Engineer: The starting design is a 90-residue minibinder with this sequence: SLKAAWVYKQRIQVYLRIFKRKLNDKQREMLKKFIKEKLAPESAELLVNAVDAVMDGKDPSPYYEEIGKSEKVLKDSLNALKEFHKRYLN

Its target is a YCII-related domain-containing protein from Corynebacterium: MKHYVRIHYQVPELGGELLNIAELEEINSERCTMVRMIELDPEETITGVFVDGRVIGQANEPMPAVPHPDSYDAIEGITAVKLTRMEFEGLWGEAKVKFPEIG

Backbone model:
Amino acid sequence: MKHYVRIHYQVPELGGELLNIAELEEINSERCTMVRMIELDPEETITGVFVDGRVIGQANEPMPAVPHPDSYDAIEGITAVKLTRMEFEGLWGEAKVKFPEIG
Amino acid sequence: SLKAAWVYKQRIQVYLRIFKRKLNDKQREMLKKFIKEKLAPESAELLVNAVDAVMDGKDPSPYYEEIGKSEKVLKDSLNALKEFHKRYLN
């Protein structure tokens, strides 16, 4: 079962943030694998991606497992918005234009 | 827990991104010295290597992977970065 989610991590005391668009494969109710990820800057410009176990451009490599997205909004400083597969594929298409090495 | 470790790692990444933008060479050396004073030697080495990788535009992932094996090391690393920021960068 796959989940598509926009994840906004804020560290207000630092004036810093991290914005990710994620394709997650469910392992169980608590854990997922990151399949694809798009990292955005604060202006929502695509800076890098994670795909096929590797980073292209400027993105932070995800952990081997991440929490299930149903738990994200309960975590301080994290806001998650569900996406459809079509919304994700649209952004992935933009990423592929910017980073042709994705294939 | 997975959730705590994930949160600590995300916050470390934000701190190092901001430090890359803000720190000059002198402050970078101050940060590395601070880390060595605050953390156990093996943990300090990992975090210093991650700092250097980020500052030099190199891949910090191998160091994050090792740090990420211990929730305690992740927490201690984050707290060192937070304390440095509070004390020297406001």
């Amino acid at each position: 079962m796959k989940h598509y989610v926009r994840i906004h991590y804020q560290v207000p005391e630092l004036g810093g943030e991290l914005l990710n668009i994620a394709e997650l494969e469910e392992i169980n109710s608590e854990r997922c694998t990151m399949v694809r990820m798009i990292e955005l800057d604060p202006e929502e410009t695509i800076t890098g991606v994670f795909v096929d176990g590797r980073v292209i451009g400027q993105a932070n490599e995800p952990m081997p497992a991440v929490p299930h997205p149903d738990s994200y909004d309960a975590i301080e400083g994290i806001t998650a918005v569900k996406l459809t597969r079509m919304e994700f594929e649209g952004l992935w298409g933009e990423a592929k234009v910017k980073f042709p090495e994705i294939g | 827990s997975l959730k705590a470790a994930w949160v600590y790692k995300q916050r470390i990444q934000v701190y190092l991104r901001i430090f890359k933008r803000k720190l000059n060479d002198k402050q970078r050396e101050m940060l590395k010295k601070f880390i060595k004073e605050k953390l156990a030697p093996e943990s300090a080495e990992l975090l210093v290597n991650a700092v250097d990788a980020v500052m030099d535009g190199k891949d910090p992932s191998p160091y994050y992977e090792e740090i990420g094996k211990s929730e305690k090391v992740l927490k201690d690393s984050l707290n060192a970065l937070k304390e440095f920021h509070k004390r020297y960068l406001n």

How does the binder sit?

Analyst: Helix 1 supplies most of the interface. Binder L2 and W6 lie against the target around V66 and P67, binder V14 meets a strand surface including V11 and L18, and binder R17 forms a salt bridge with target E39. From helices 4 and 5, S61 and H85 reach target E61 and L14, respectively. All structures and outcomes here are computed rather than measured, so real binding may differ.

Engineer: What does V14I do?

Analyst: Predicted affinity rises. Valine touches target V11, G16, E17 and L18, while isoleucine rests against Y9, V11 and L18. Its extra carbon may fill this largely nonpolar surface better. Binder K9 also gains a salt bridge to target E61, and binder Q10 a backbone hydrogen bond to target N60. This candidate becomes the working design.

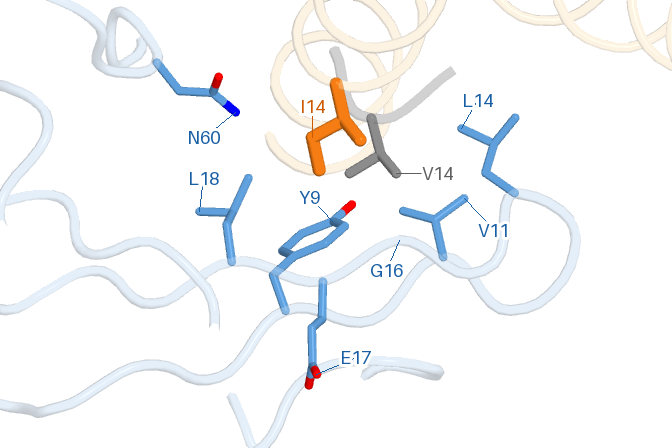
V14I near target Y9, V11 and L18, with the old side chain gray, the new one orange and target residues blue. Here and below, any dashes link polar atoms that lie close in one sampled model; a bond that most other predictions lack is treated as absent in the text.

Engineer: And R11K with I18N?

Analyst: That candidate ranks worse. Binder R11 hydrogen-bonds to target Y9 and the E76 backbone, whereas lysine only grazes V11 and E76. Binder N18 still meets target L14, but puts a polar amide against a hydrophobic side chain. Either edit could be responsible.

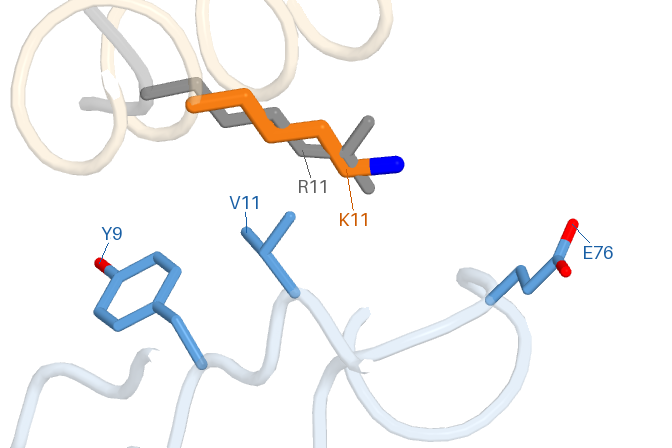
R11K beside target Y9, V11 and E76.

Engineer: How about I14V plus K82R?

Analyst: Predicted affinity is lower. On helix 5, arginine turns a marginal contact with target E13 into a salt bridge, but valine at binder position 14 gives up target Y9. Since valine already compares poorly with isoleucine on its own, the reversal is the likely cause.

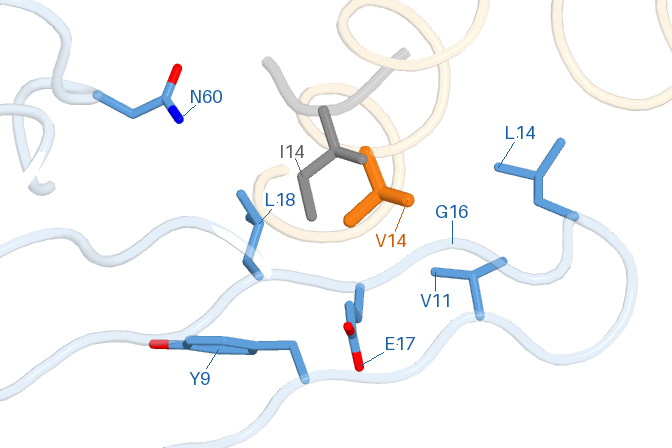
I14V among target Y9, V11, G16 and L18.

Engineer: What happens with H85W?

Analyst: The modelled interface deteriorates. Both rings lie against target L14, so the local contacts don't explain it. Elsewhere, binder K9 loses its salt bridge to target E61, though that need not be the cause.

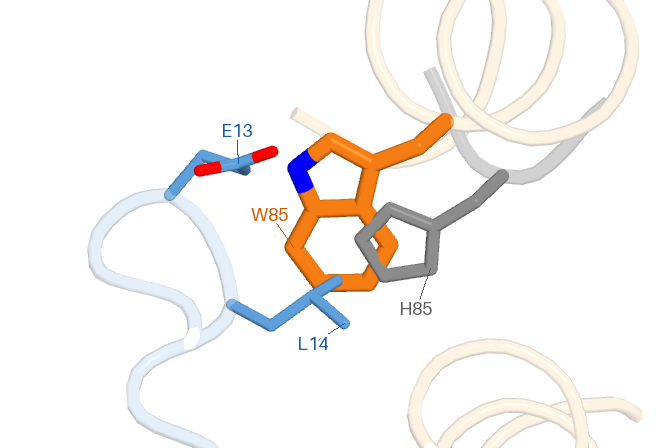
H85W next to target E13 and L14.

Engineer: What about Q13I together with S61N?

Analyst: The pair ranks better, and both edits join the working design. Binder S61 hydrogen-bonds to target E61; the longer asparagine bonds to the backbone of target A59 and E61 and nestles against N60 and E61. At binder position 13, isoleucine keeps target N60 but drops glutamine's bond to the E61 backbone. An amide plausibly suits this loop's available backbone groups, but neither edit is seen alone. Binder K9 loses its salt bridge here too, so that bridge appears dispensable.

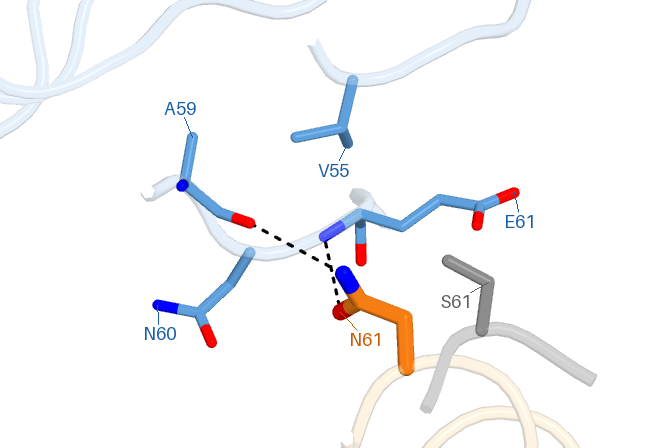
S61N with target V55, A59, N60 and E61.

Engineer: How does L2D fare?

Analyst: Predicted affinity falls. At the start of helix 1, leucine covers target R31, A65, V66 and P67. Aspartate forms a salt bridge with R31 and leaves the rest. The charge pair apparently cannot repay the lost nonpolar contact.

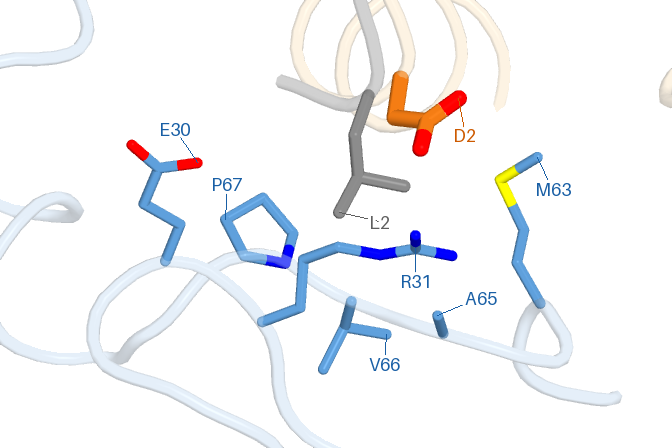
L2D near target R31, A65, V66 and P67.

Engineer: And L2M?

Analyst: The ranking is about the same. Methionine reaches the same target residues as leucine, suggesting that another hydrophobic chain of similar size can serve. The working design keeps L2.

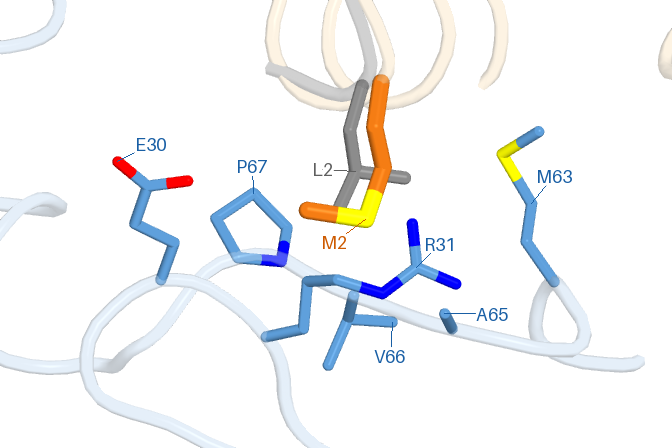
L2M near target R31, A65, V66 and P67.

Engineer: What comes of Y64F?

Analyst: Predicted affinity holds steady. Either ring on helix 4 only brushes target N60, so the hydroxyl probably adds little. Binder Y64 stays.

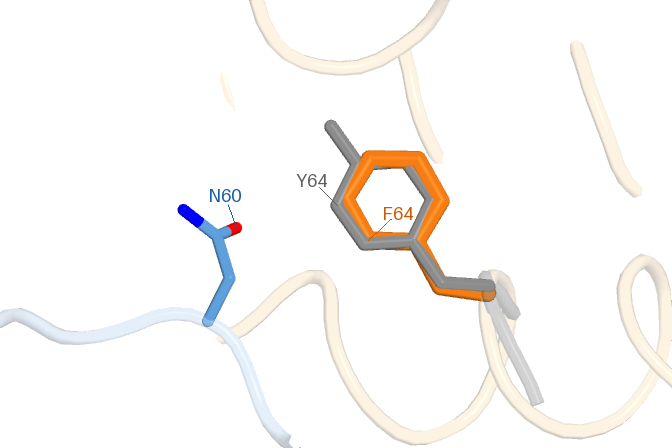
Y64F beside target N60.

Engineer: And the same swap on helix 1, Y15F?

Analyst: It ranks about level with the working design. Tyrosine contacts target V11 and L14, and phenylalanine retains only L14. Neither the hydroxyl nor the V11 contact seems essential, and the edit is not carried forward.

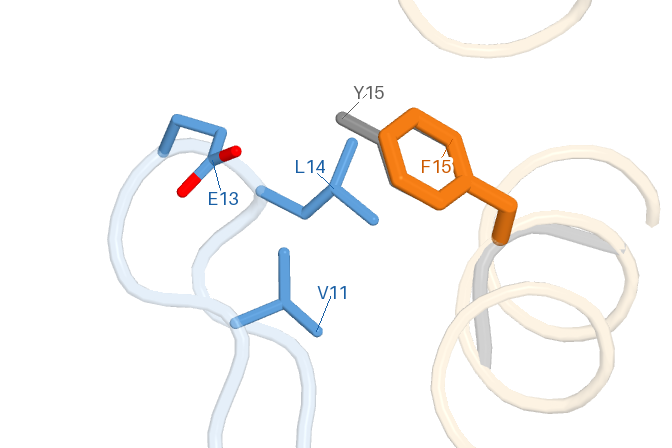
Y15F with target V11, E13 and L14.

Engineer: What does K3M do?

Analyst: Predicted affinity is essentially unchanged, so binder K3 remains. Both side chains lean on target P67 and I75, which suggests that lysine contributes through its carbon chain more than its charge.

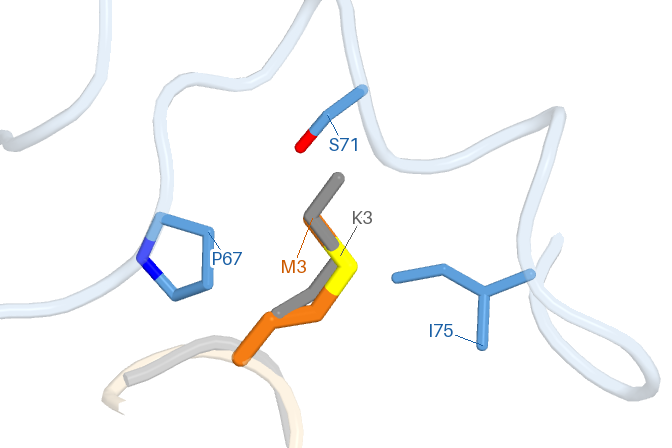
K3M alongside target P67, S71 and I75.

Engineer: How about I14M combined with Y15F?

Analyst: That candidate ranks far worse. In the working design, I14 touches target Y9, V11, G16, E17 and L18, and methionine loses L18. Binder F15 again lacks target V11, and binder I18 slips off target G16. Because Y15F alone is neutral, I14M is the likely culprit. A flexible, unbranched chain may fit these strands less snugly.

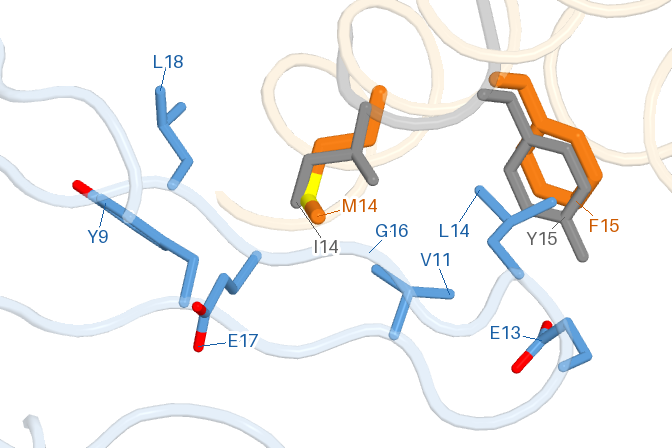
I14M and Y15F among target Y9, V11, L14, G16 and L18.

Engineer: And I14M with R17W?

Analyst: Predicted affinity falls sharply. Methionine again misses target L18, while tryptophan gives up arginine's salt bridge to target E39 and finds no stable partner. Binder Y15 trades target V11 for a hydrogen bond to E13. The result fits a poor match for methionine, though R17W may add to the loss.

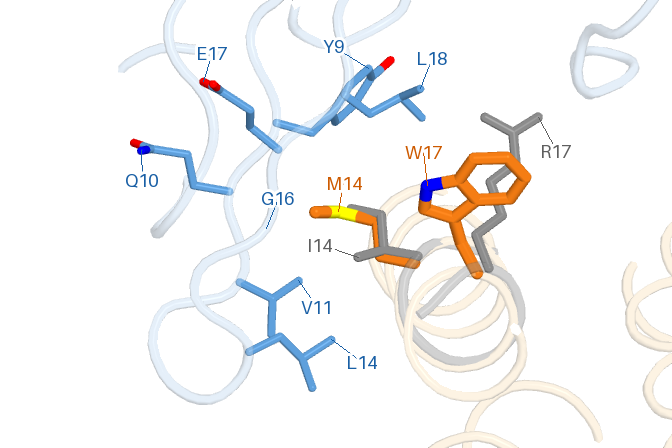
I14M and R17W near target V11, G16, E17 and L18.

Engineer: What is the effect of E65R?

Analyst: The modelled interface improves. Binder E65, on helix 4, holds a negative charge close to target E61, and arginine forms a salt bridge there instead. Replacing repulsion with attraction is the likely reason, as no other contact changes. The working design takes on R65.

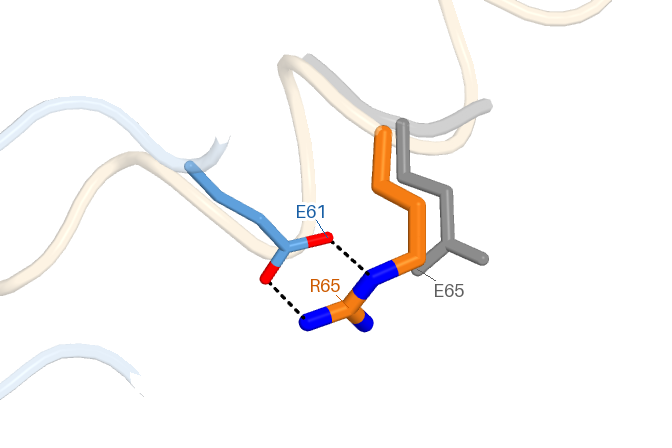
E65R opposite target E61.

Engineer: What about L2K and N61H together?

Analyst: Predicted affinity is lower. Lysine abandons leucine's contacts with target A65, V66 and P67 and brings a positive charge near target R31. Histidine preserves asparagine's hydrogen bonds to the target backbone at A59 and E61, and also touches V55. That points toward L2K, although the edits aren't separated.

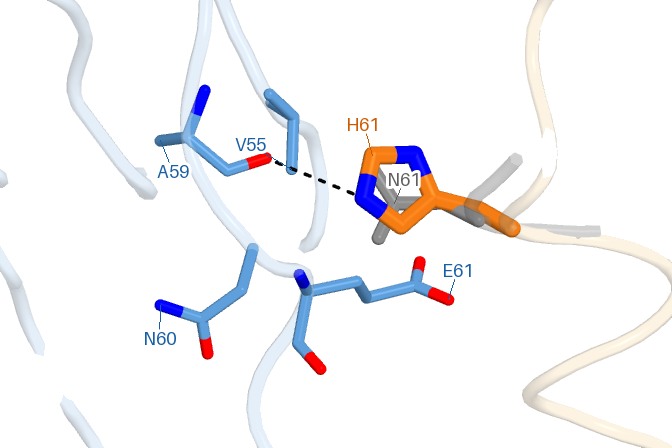
N61H with target V55, A59, N60 and E61.

Engineer: How does Q10I compare?

Analyst: It makes no real difference to the ranking. Glutamine and isoleucine both sit against target Y9, so that contact seems not to need an amide. Binder V7 parts from target I75 without evident cost. The working design retains Q10.

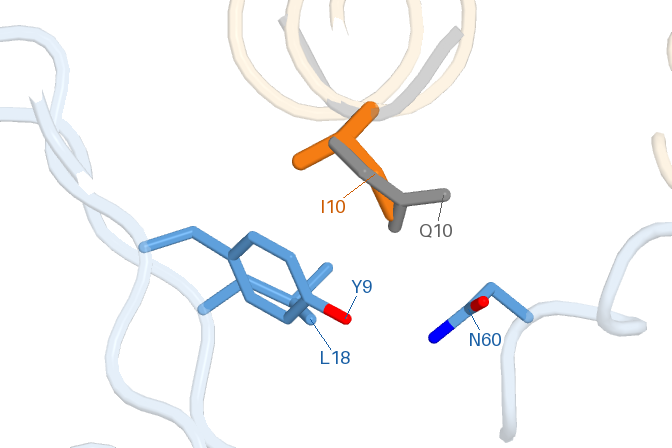
Q10I near target Y9, L18 and N60.

Engineer: And K3S plus I14K?

Analyst: The modelled interface deteriorates severely. The short serine keeps target I75 but loses P67. Binder K14 touches target V11, L14 and L18, leaving Y9, G16 and E17, and binder R11 loses its bond to the target E76 backbone. A charge on this largely nonpolar surface is probably costly, though K3S may share the blame.

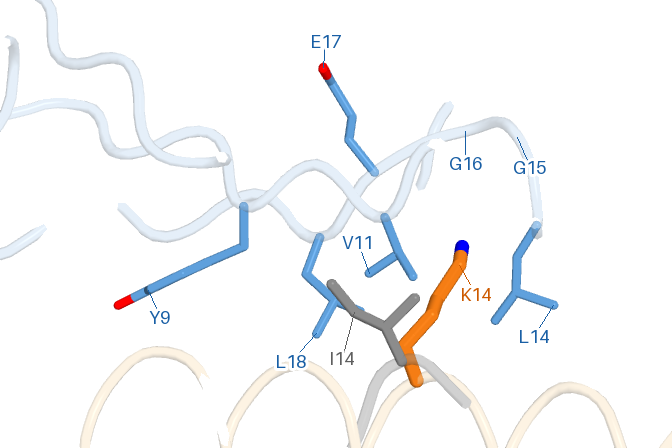
I14K among target Y9, V11, L14, G16 and L18.

Engineer: What do R11E and R17Q do?

Analyst: Predicted affinity stays about where it is. Binder R11 touches target V11 and bonds to the E76 backbone, whereas glutamate hydrogen-bonds to target Y9. Binder Q17 loses the salt bridge to target E39 and only skims E17 and L18, while binder Q10 and I13 gain contact with target L18. Gains may offset losses, or the arginines may matter little. Neither edit is kept.

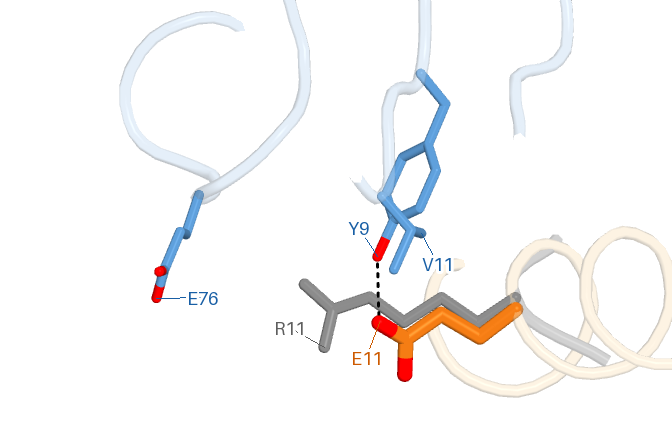
R11E beside target Y9, V11 and E76.

Engineer: How about V7W with K22F?

Analyst: This candidate roughly ties with the working design, which stays as it is. Valine touches only target I75, while tryptophan spreads over Y9, I75, G77 and I78. Binder R11 loses its bond to target E76, and binder F22 lacks even lysine's faint contact with target L14. The broader coverage brings no apparent net benefit in this pairing.

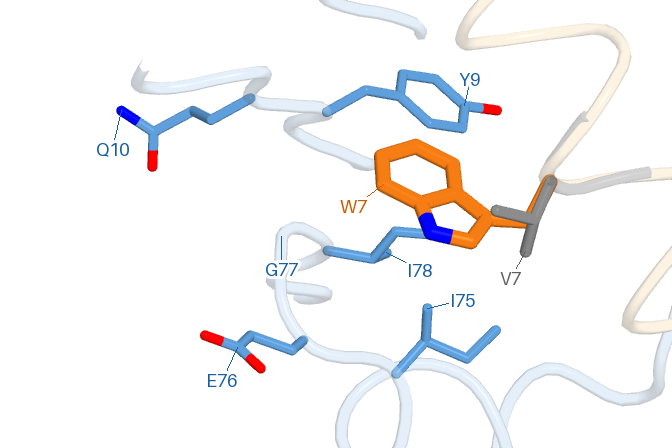
V7W with target Y9, I75, G77 and I78.

Engineer: And R11Q with R17K?

Analyst: The ranking hardly moves, and neither edit is adopted. Glutamine keeps target V11 but not the E76 backbone bond. Lysine preserves the salt bridge to target E39 and adds contact with L18, so either positive side chain seems able to make that pair.

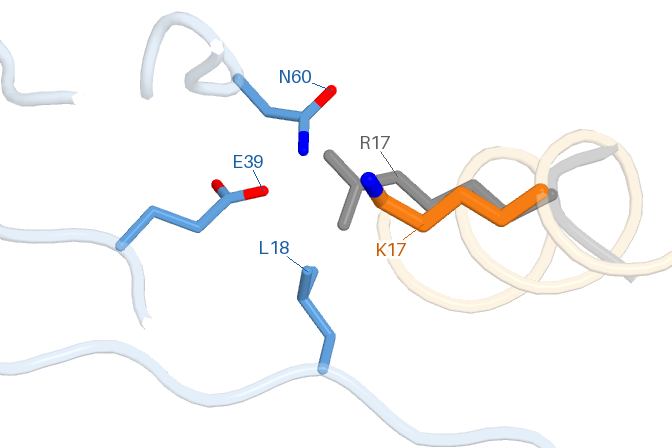
R17K near target L18, E39 and N60.

Engineer: Which design ranks best overall?

Analyst: The one carrying Q13I, V14I, S61N and E65R. It ranks far better than the start, and its interface is predicted with confidence. Its sequence is: SLKAAWVYKQRIIIYLRIFKRKLNDKQREMLKKFIKEKLAPESAELLVNAVDAVMDGKDPNPYYREIGKSEKVLKDSLNALKEFHKRYLN

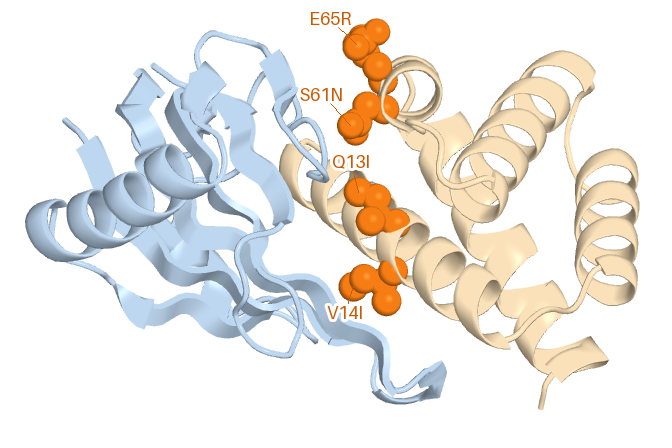
The whole final complex, with the target pale blue, the binder pale orange and side chains that differ from the start as orange spheres.

Engineer: So what does this target want from a binder?

Analyst: The predictions favor a helix with closely fitted hydrophobic side chains. Binder position 14 looks the most selective: isoleucine does best against target Y9, V11 and L18, valine trails it, and candidates with methionine or lysine rank far worse. Binder position 2 favors leucine or methionine against target A65, V66 and P67. Binder W6 makes broad contact, including target M63, Y72 and I78, but is never varied, so its importance is inferred from the structure alone.

At the target loop from A59 to E61, the predictions favor backbone hydrogen bonds from binder N61, seen together with I13, and a positive side chain at binder position 65. Binder positions 3, 7, 10, 11, 15, 17 and 64 each tolerate some change. On the binder, the predictions argue against charges at positions 2 and 14, a negative charge at 65 and tryptophan at 85.